# Mutational analysis of a nanobody against the S23 ribosomal protein

The target was the S23 ribosomal protein from Bacteroidia: MRNFEELRVWQDARLLVNDIYKMTATCKDYGFKDQIQRAAVSIMNNIAEGSESGSDPLFVRYLKIAKASCGEVRSMLFLCEDLHYCSADTAISLKNRAILISSSIQKLIEYLNKSNNQESKS

The starting nanobody had the sequence: EVQLVESGGGLVQPGRSLTLSCAASGSVSSDNLAGWYRQAPGKQRELVAAILDGRLFYADSVKGRFTISRDNAKNSIYLQMNSLRPEDTALYYCARDGDDNFIRQYWGQGTQVTVSS

Predicted starting complex, target first:
Amino acid sequence: MRNFEELRVWQDARLLVNDIYKMTATCKDYGFKDQIQRAAVSIMNNIAEGSESGSDPLFVRYLKIAKASCGEVRSMLFLCEDLHYCSADTAISLKNRAILISSSIQKLIEYLNKSNNQESKS
Amino acid sequence: EVQLVESGGGLVQPGRSLTLSCAASGSVSSDNLAGWYRQAPGKQRELVAAILDGRLFYADSVKGRFTISRDNAKNSIYLQMNSLRPEDTALYYCARDGDDNFIRQYWGQGTQVTVSS
Repeated sequence: MRNFEELRVWQDARLLVNDIYKMTATCKDYGFKDQIQRAAVSIMNNIAEGSESGSDPLFVRYLKIAKASCGEVRSMLFLCEDLHYCSADTAISLKNRAILISSSIQKLIEYLNKSNNQESKS
Repeated sequence: EVQLVESGGGLVQPGRSLTLSCAASGSVSSDNLAGWYRQAPGKQRELVAAILDGRLFYADSVKGRFTISRDNAKNSIYLQMNSLRPEDTALYYCARDGDDNFIRQYWGQGTQVTVSS
């Protein structure tokens, strides 16, 4: 059983969460701040919960939730830029990191599903 | 097993350039992550640049100054670092995902980059 702390995708999500908190530290729009912070933490925590779930099919289900939360963060970063809560460069950088994490989650999902298919074929 | 060896670090003055290299021994996936991370003293490790499925990703702090590239024939990735600043000072690590798709991650031992006048 692998520890989620050793998964690159979890480590990258943790780094993104830290930067979302840094970006929003002085944000006075408390509703926006709360929502984007919770969406970011959801990425990190669903990877961890899935890794601890005890089966690959359950892990995949949690990873899909984590991937959806990547989309939520990315969507809110467009609003962040529109409302001038961050610079355009910061928004673009954070969106690209959310995309990298989402793509990494998708690769892990594909790996886990391939493993299940190999087990079924035997 | 994959072993990663970084090279190219050193002491340079602000505004100068360095090229980091990372050679992988063994079989690495061309579809999974290949990237550079860095860690300055007292700070968390941060992503600098990555390639995943042919897409390029850069940290905001290095965009426009650093370029990641890959040479599959040499089983290597590179980081071209231009317009170096003191805040780029860090231990730079090469990272590659293994054949087991994120179950095992390979890291080099790191190469030090110091930008100081």

All structures and effects on binding were computed from a model's assessment of the interface, and none was measured.

## CDR1 and CDR2 around target Leu100

The first mutant, Ala50Ser, altered a CDR2 residue that only grazed target Leu100. It was predicted to bind less strongly than the starting design, which remained the running best. The complex could not be modelled reliably, but a hydroxyl may have been poorly suited to a site beside leucine.

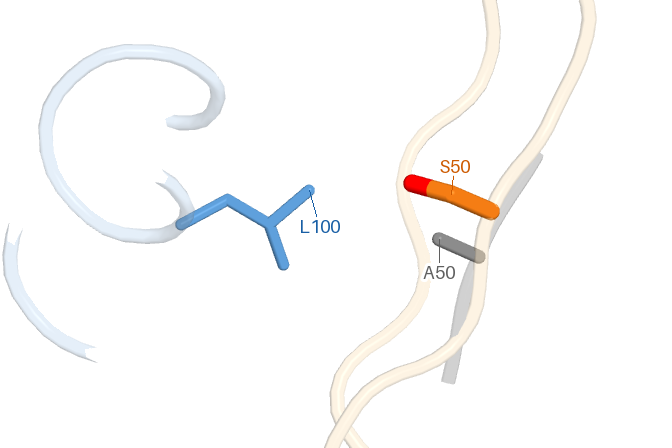
Ala50Ser is shown with target Leu100, with the old side chain in gray, the new one in orange and the target in blue. Only one of the repeated predictions is pictured each time, with dashes for its possible hydrogen bonds; a bond that most other predictions lack is treated as absent in the text.

Arg55Tyr replaced a CDR2 arginine that lightly touched target Ile99 and Ser103. With this mutation, the nanobody was predicted to bind more loosely, and arginine was retained. No dependable pose emerged, although losing a flexible, positive side chain was a plausible cause.

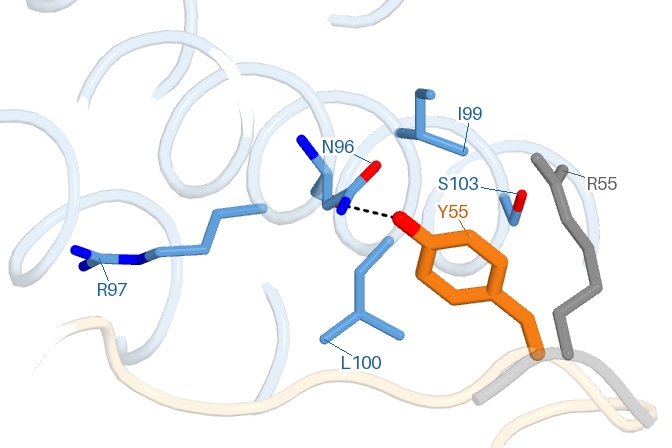
Arg55Tyr is shown with target Asn96, Arg97, Ile99, Leu100 and Ser103.

Leu33Tyr enlarged a CDR1 residue that lay against target Arg8 and Leu100. The result was a predicted gain in affinity, and the mutant became the running best. Tyrosine kept the same partners, while binder Gln105 lost its contact with target Leu7. The ring may have offered the arginine and leucine a broader packing surface.

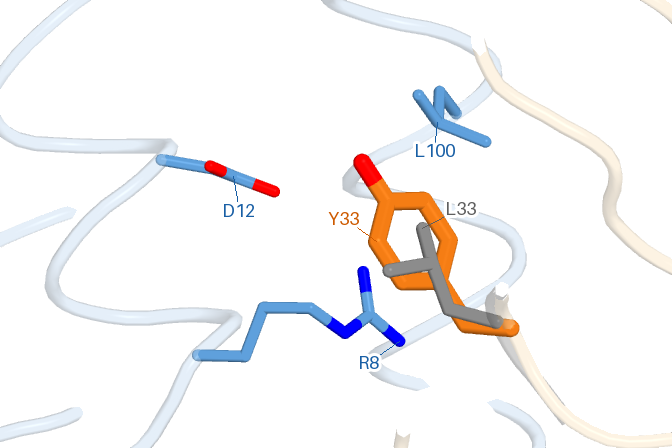
Leu33Tyr is shown with target Arg8, Asp12 and Leu100.

## The loops along the target's Asp89–Leu112 stretch

Asn101Asp introduced a charge at a CDR3 position that just reached target Tyr111. It was predicted to be neutral for binding and was not carried forward. Aspartate packed against that tyrosine and hydrogen-bonded to it, and binder Gln44 met target Leu15. The cost of taking a carboxylate partly out of water may have offset these gains.

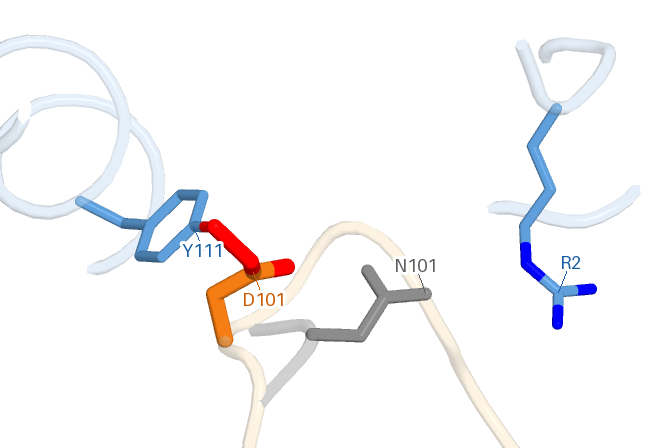
Asn101Asp is shown with target Arg2 and Tyr111.

Phe57Asp removed a CDR2 ring that rested on target Asn96 and Arg97. Its computed affinity fell behind that of the running best. Aspartate touched only target Asn96, and binder Asp97 stopped packing against target Arg8, although binder Arg45 gained a hydrogen bond to target Gln11. A short, charged residue probably could not replace the ring's nonpolar surface.

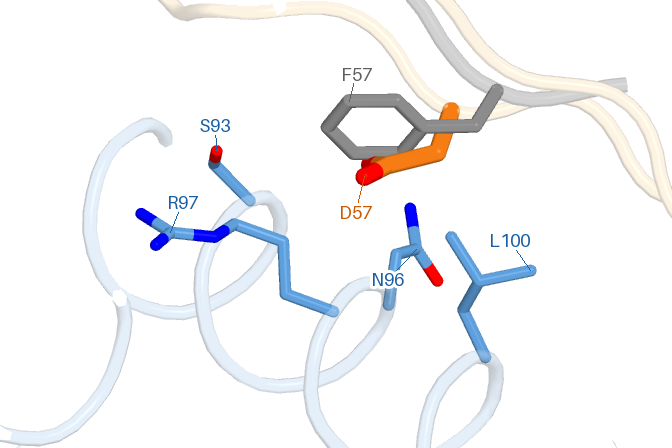
Phe57Asp is shown with target Ser93, Asn96, Arg97 and Leu100.

Arg55Lys+Phe57Met changed the same phenylalanine along with the arginine, which by then lay against target Ile99. This mutant was predicted to bind more strongly, and both mutations were carried forward. Lysine kept the Ile99 contact and hydrogen-bonded to target Ser103, methionine retained the ring's partners, and binder Gln105 regained target Leu7. The new bond or a more adaptable fit may have helped, but neither mutation was tested alone.

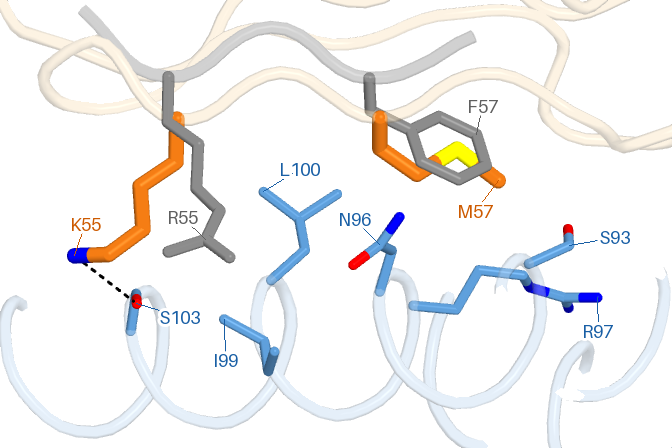
Arg55Lys+Phe57Met is shown with target Ser93, Asn96, Arg97, Ile99, Leu100 and Ser103.

Tyr33Ser shortened the CDR1 side chain that contacted target Arg8 and Leu100. With serine in place, the nanobody was predicted to bind far more loosely, so tyrosine stayed. No reliable binding arrangement was found, suggesting that bulk here helped to seat the nanobody.

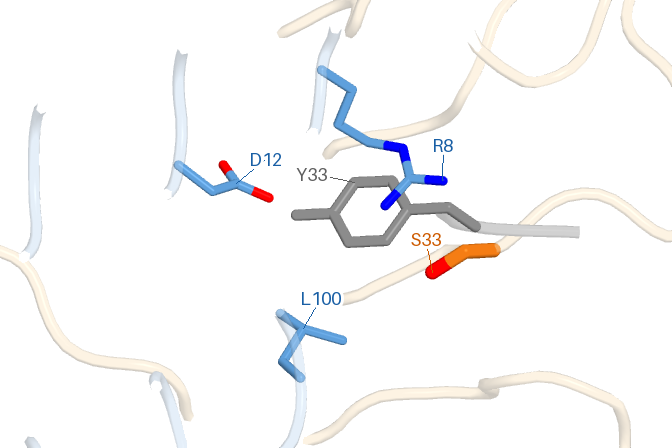
Tyr33Ser is shown with target Arg8, Asp12 and Leu100.

Met57Trp replaced the methionine lying against target Asn96 and Arg97. The outcome was a computed loss in affinity, and the running best stood. Tryptophan kept both partners and reached target Leu100, but binder Asp60 and Gln105 lost their packing against target Asp89 and Leu7, respectively. Accommodating the large ring may have shifted the nanobody at the expense of other contacts.

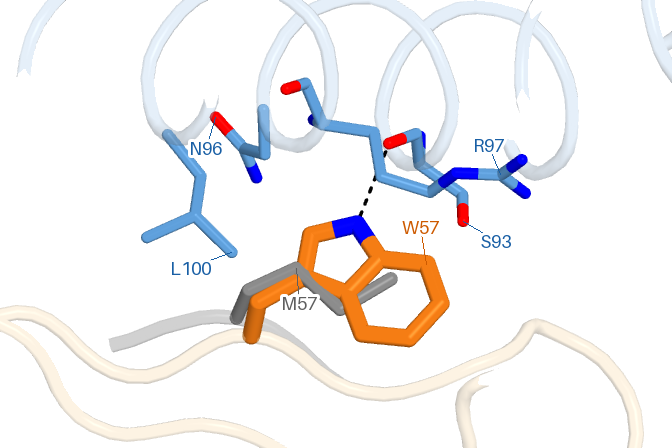
Met57Trp is shown with target Ser93, Asn96, Arg97 and Leu100.

Phe102Pro altered a CDR3 residue that rested on target Lys107. It was predicted to benefit binding and joined the running best. Proline lay against target Tyr111 instead, and hydrogen bonds formed between the binder's Tyr58 backbone and target Ser93, and between binder Asp60 and target Thr90. Proline's restricted backbone may have favored a loop shape that seated the whole binding face better.

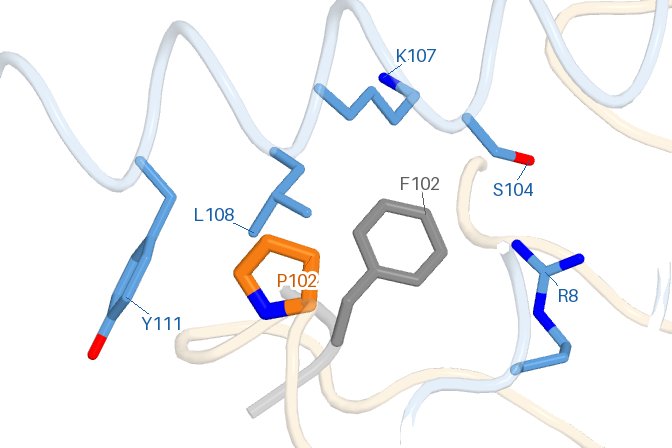
Phe102Pro is shown with target Arg8, Ser104, Lys107, Leu108 and Tyr111.

## Target Arg8 and the surrounding loops

Asp97Trp replaced the CDR3 aspartate that packed against target Arg8 and formed a salt bridge with it. Its predicted affinity came out far behind that of the running best. The pose was uncertain, but exchanging the arginine's charge partner for a bulky ring was the likely cause.

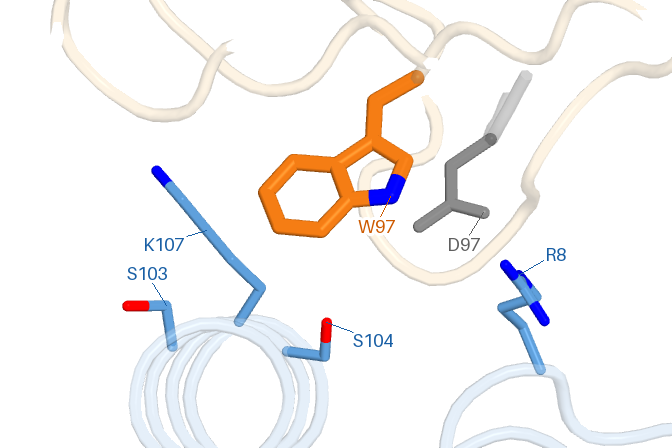
Asp97Trp is shown with target Arg8, Ser103, Ser104 and Lys107.

Lys55Asn+Pro102Asp changed residues that contacted target Ile99 and Tyr111, respectively. The mutant was expected to bind much less strongly and was set aside. Asparagine only brushed target Ile99 and Ser103, and aspartate found no stable partner. Binder Asn101 also lost target Tyr111, while binder Ile103 lost target Arg2 and Leu7. CDR3 appeared to have loosened, although the effects of the mutations could not be separated.

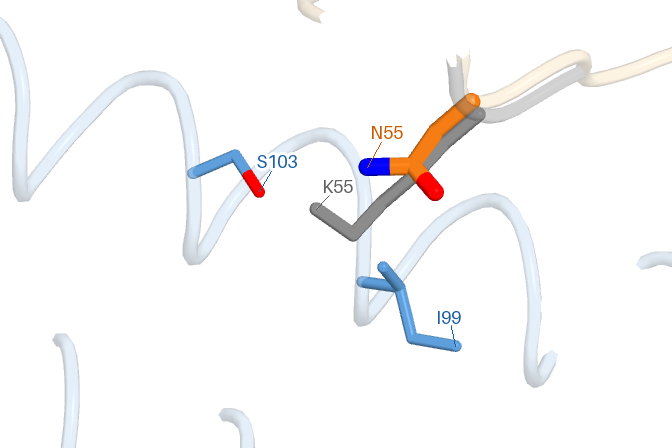
Lys55Asn is shown with target Ile99 and Ser103.

Leu56Phe enlarged a CDR2 residue in marginal contact with target Asn96. With this change, the nanobody was expected to bind about as before, and leucine was kept. Phenylalanine made the same faint contact, suggesting that this side chain contributed little to the interface.

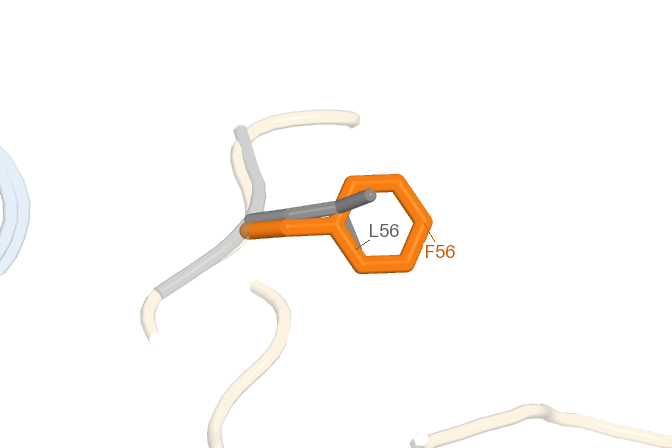
Leu56Phe is shown with no target residue near enough to be drawn.

Tyr33Ser+Lys55Leu replaced both the tyrosine against target Arg8 and Leu100 and the lysine against target Ile99. The result was a large predicted loss in affinity, and neither mutation was kept. Serine hydrogen-bonded to target Arg8 through its side chain and backbone, and leucine covered target Ile99 and Leu100. Binder Asn32, Tyr37 and Ala95 gained contacts, but binder Leu52 lost target Ser104 and binder Asp60 lost its bond to target Thr90. Given the earlier result for Tyr33Ser alone, the missing ring could have explained the loss, leaving leucine's effect unknown.

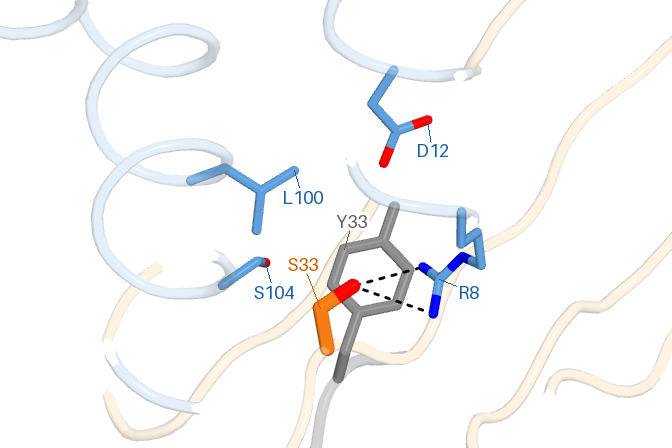
Tyr33Ser is shown with target Arg8, Asp12, Leu100 and Ser104.

Gln105Arg altered a CDR3 glutamine that hydrogen-bonded to the backbone of target Glu6 and Arg8 and lay against target Leu7 and Arg8. It was predicted to be strongly detrimental to binding and was dropped. The new arginine formed a salt bridge with target Asp12 but pressed against the positively charged target Arg8, and the backbone bonds disappeared. Binder Arg45 and Asn101 also lost contacts. Repulsion and the lost bonds probably outweighed the salt bridge.

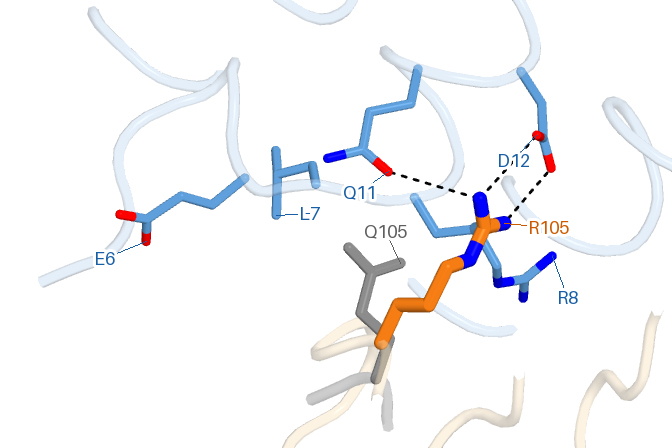
Gln105Arg is shown with target Glu6, Leu7, Arg8, Gln11 and Asp12.

## CDR3 and the surface around target Tyr111

Ile103Phe enlarged a residue that touched target Arg2, Leu7, Leu108 and Tyr111. Its computed affinity came out ahead, making it the running best. Phenylalanine gave up Leu7, kept the other partners, reached target Phe59 and Leu112, and made a backbone hydrogen bond to target Arg2. Binder Tyr37, Lys55 and Pro102 also gained interactions. The ring probably covered this largely hydrophobic patch more fully.

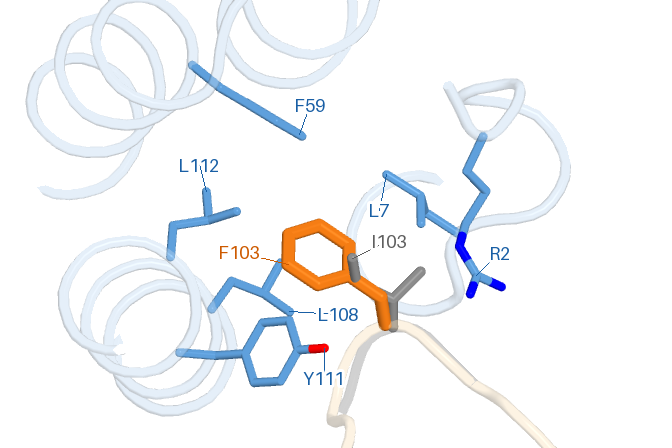
Ile103Phe is shown with target Arg2, Leu7, Phe59, Leu108, Tyr111 and Leu112.

Asn101Phe replaced the nearby asparagine that rested on target Tyr111. The mutant was predicted to bind much less strongly and was not kept. Phenylalanine still touched Tyr111, and binder Tyr33 and Leu52 gained packing. However, binder Tyr37 lost its packing against target Asp12, Lys55 its hydrogen bond to target Ser103, and Lys63 its salt bridge with target Asp89. The local contact did not explain the loss, although the added bulk may have tilted the nanobody.

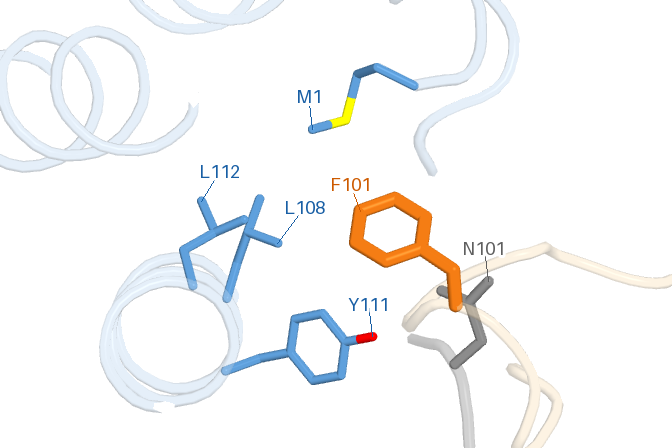
Asn101Phe is shown with target Met1, Leu108, Tyr111 and Leu112, with the old binder superimposed on the new pose.

## The interface as a whole

The best design overall carried Leu33Tyr+Arg55Lys+Phe57Met+Phe102Pro+Ile103Phe. Its interface was modelled with confidence, and it was predicted to bind far better than the starting nanobody.

Its sequence was: EVQLVESGGGLVQPGRSLTLSCAASGSVSSDNYAGWYRQAPGKQRELVAAILDGKLMYADSVKGRFTISRDNAKNSIYLQMNSLRPEDTALYYCARDGDDNPFRQYWGQGTQVTVSS

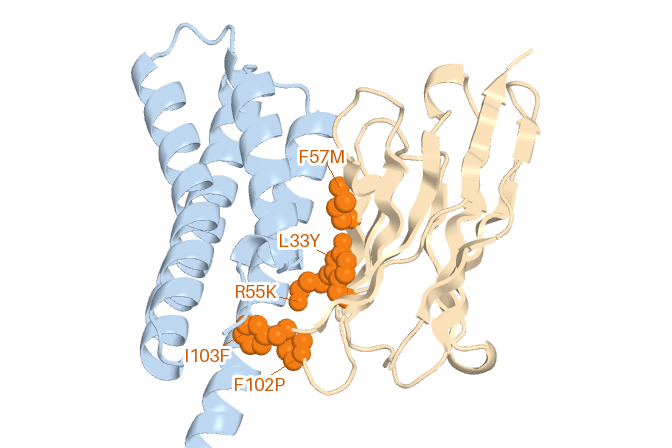
The final complex is shown with the target in pale blue, the binder in pale orange and the side chains that differ from the start as orange spheres.

The predictions favored surrounding target Arg8 with an aromatic residue at binder position 33, an acid at 97 and a neutral hydrogen-bonding glutamine at 105. Near target Leu108 and Tyr111, they favored proline at 102, phenylalanine at 103 and a small polar residue at 101. Along target Asn96 to Ser103, they favored the flexible pair of lysine at 55 and methionine at 57, with alanine retained at 50. Framework residues Tyr37, Asp60 and Lys63 supplied further polar contacts but were never varied.

The predictions argued against serine at binder positions 33 or 50, tyrosine at 55, aspartate or tryptophan at 57, large rings at 97 or 101, and arginine at 105. Added local contacts did not reliably raise predicted affinity, particularly when interactions elsewhere on the binding face were lost.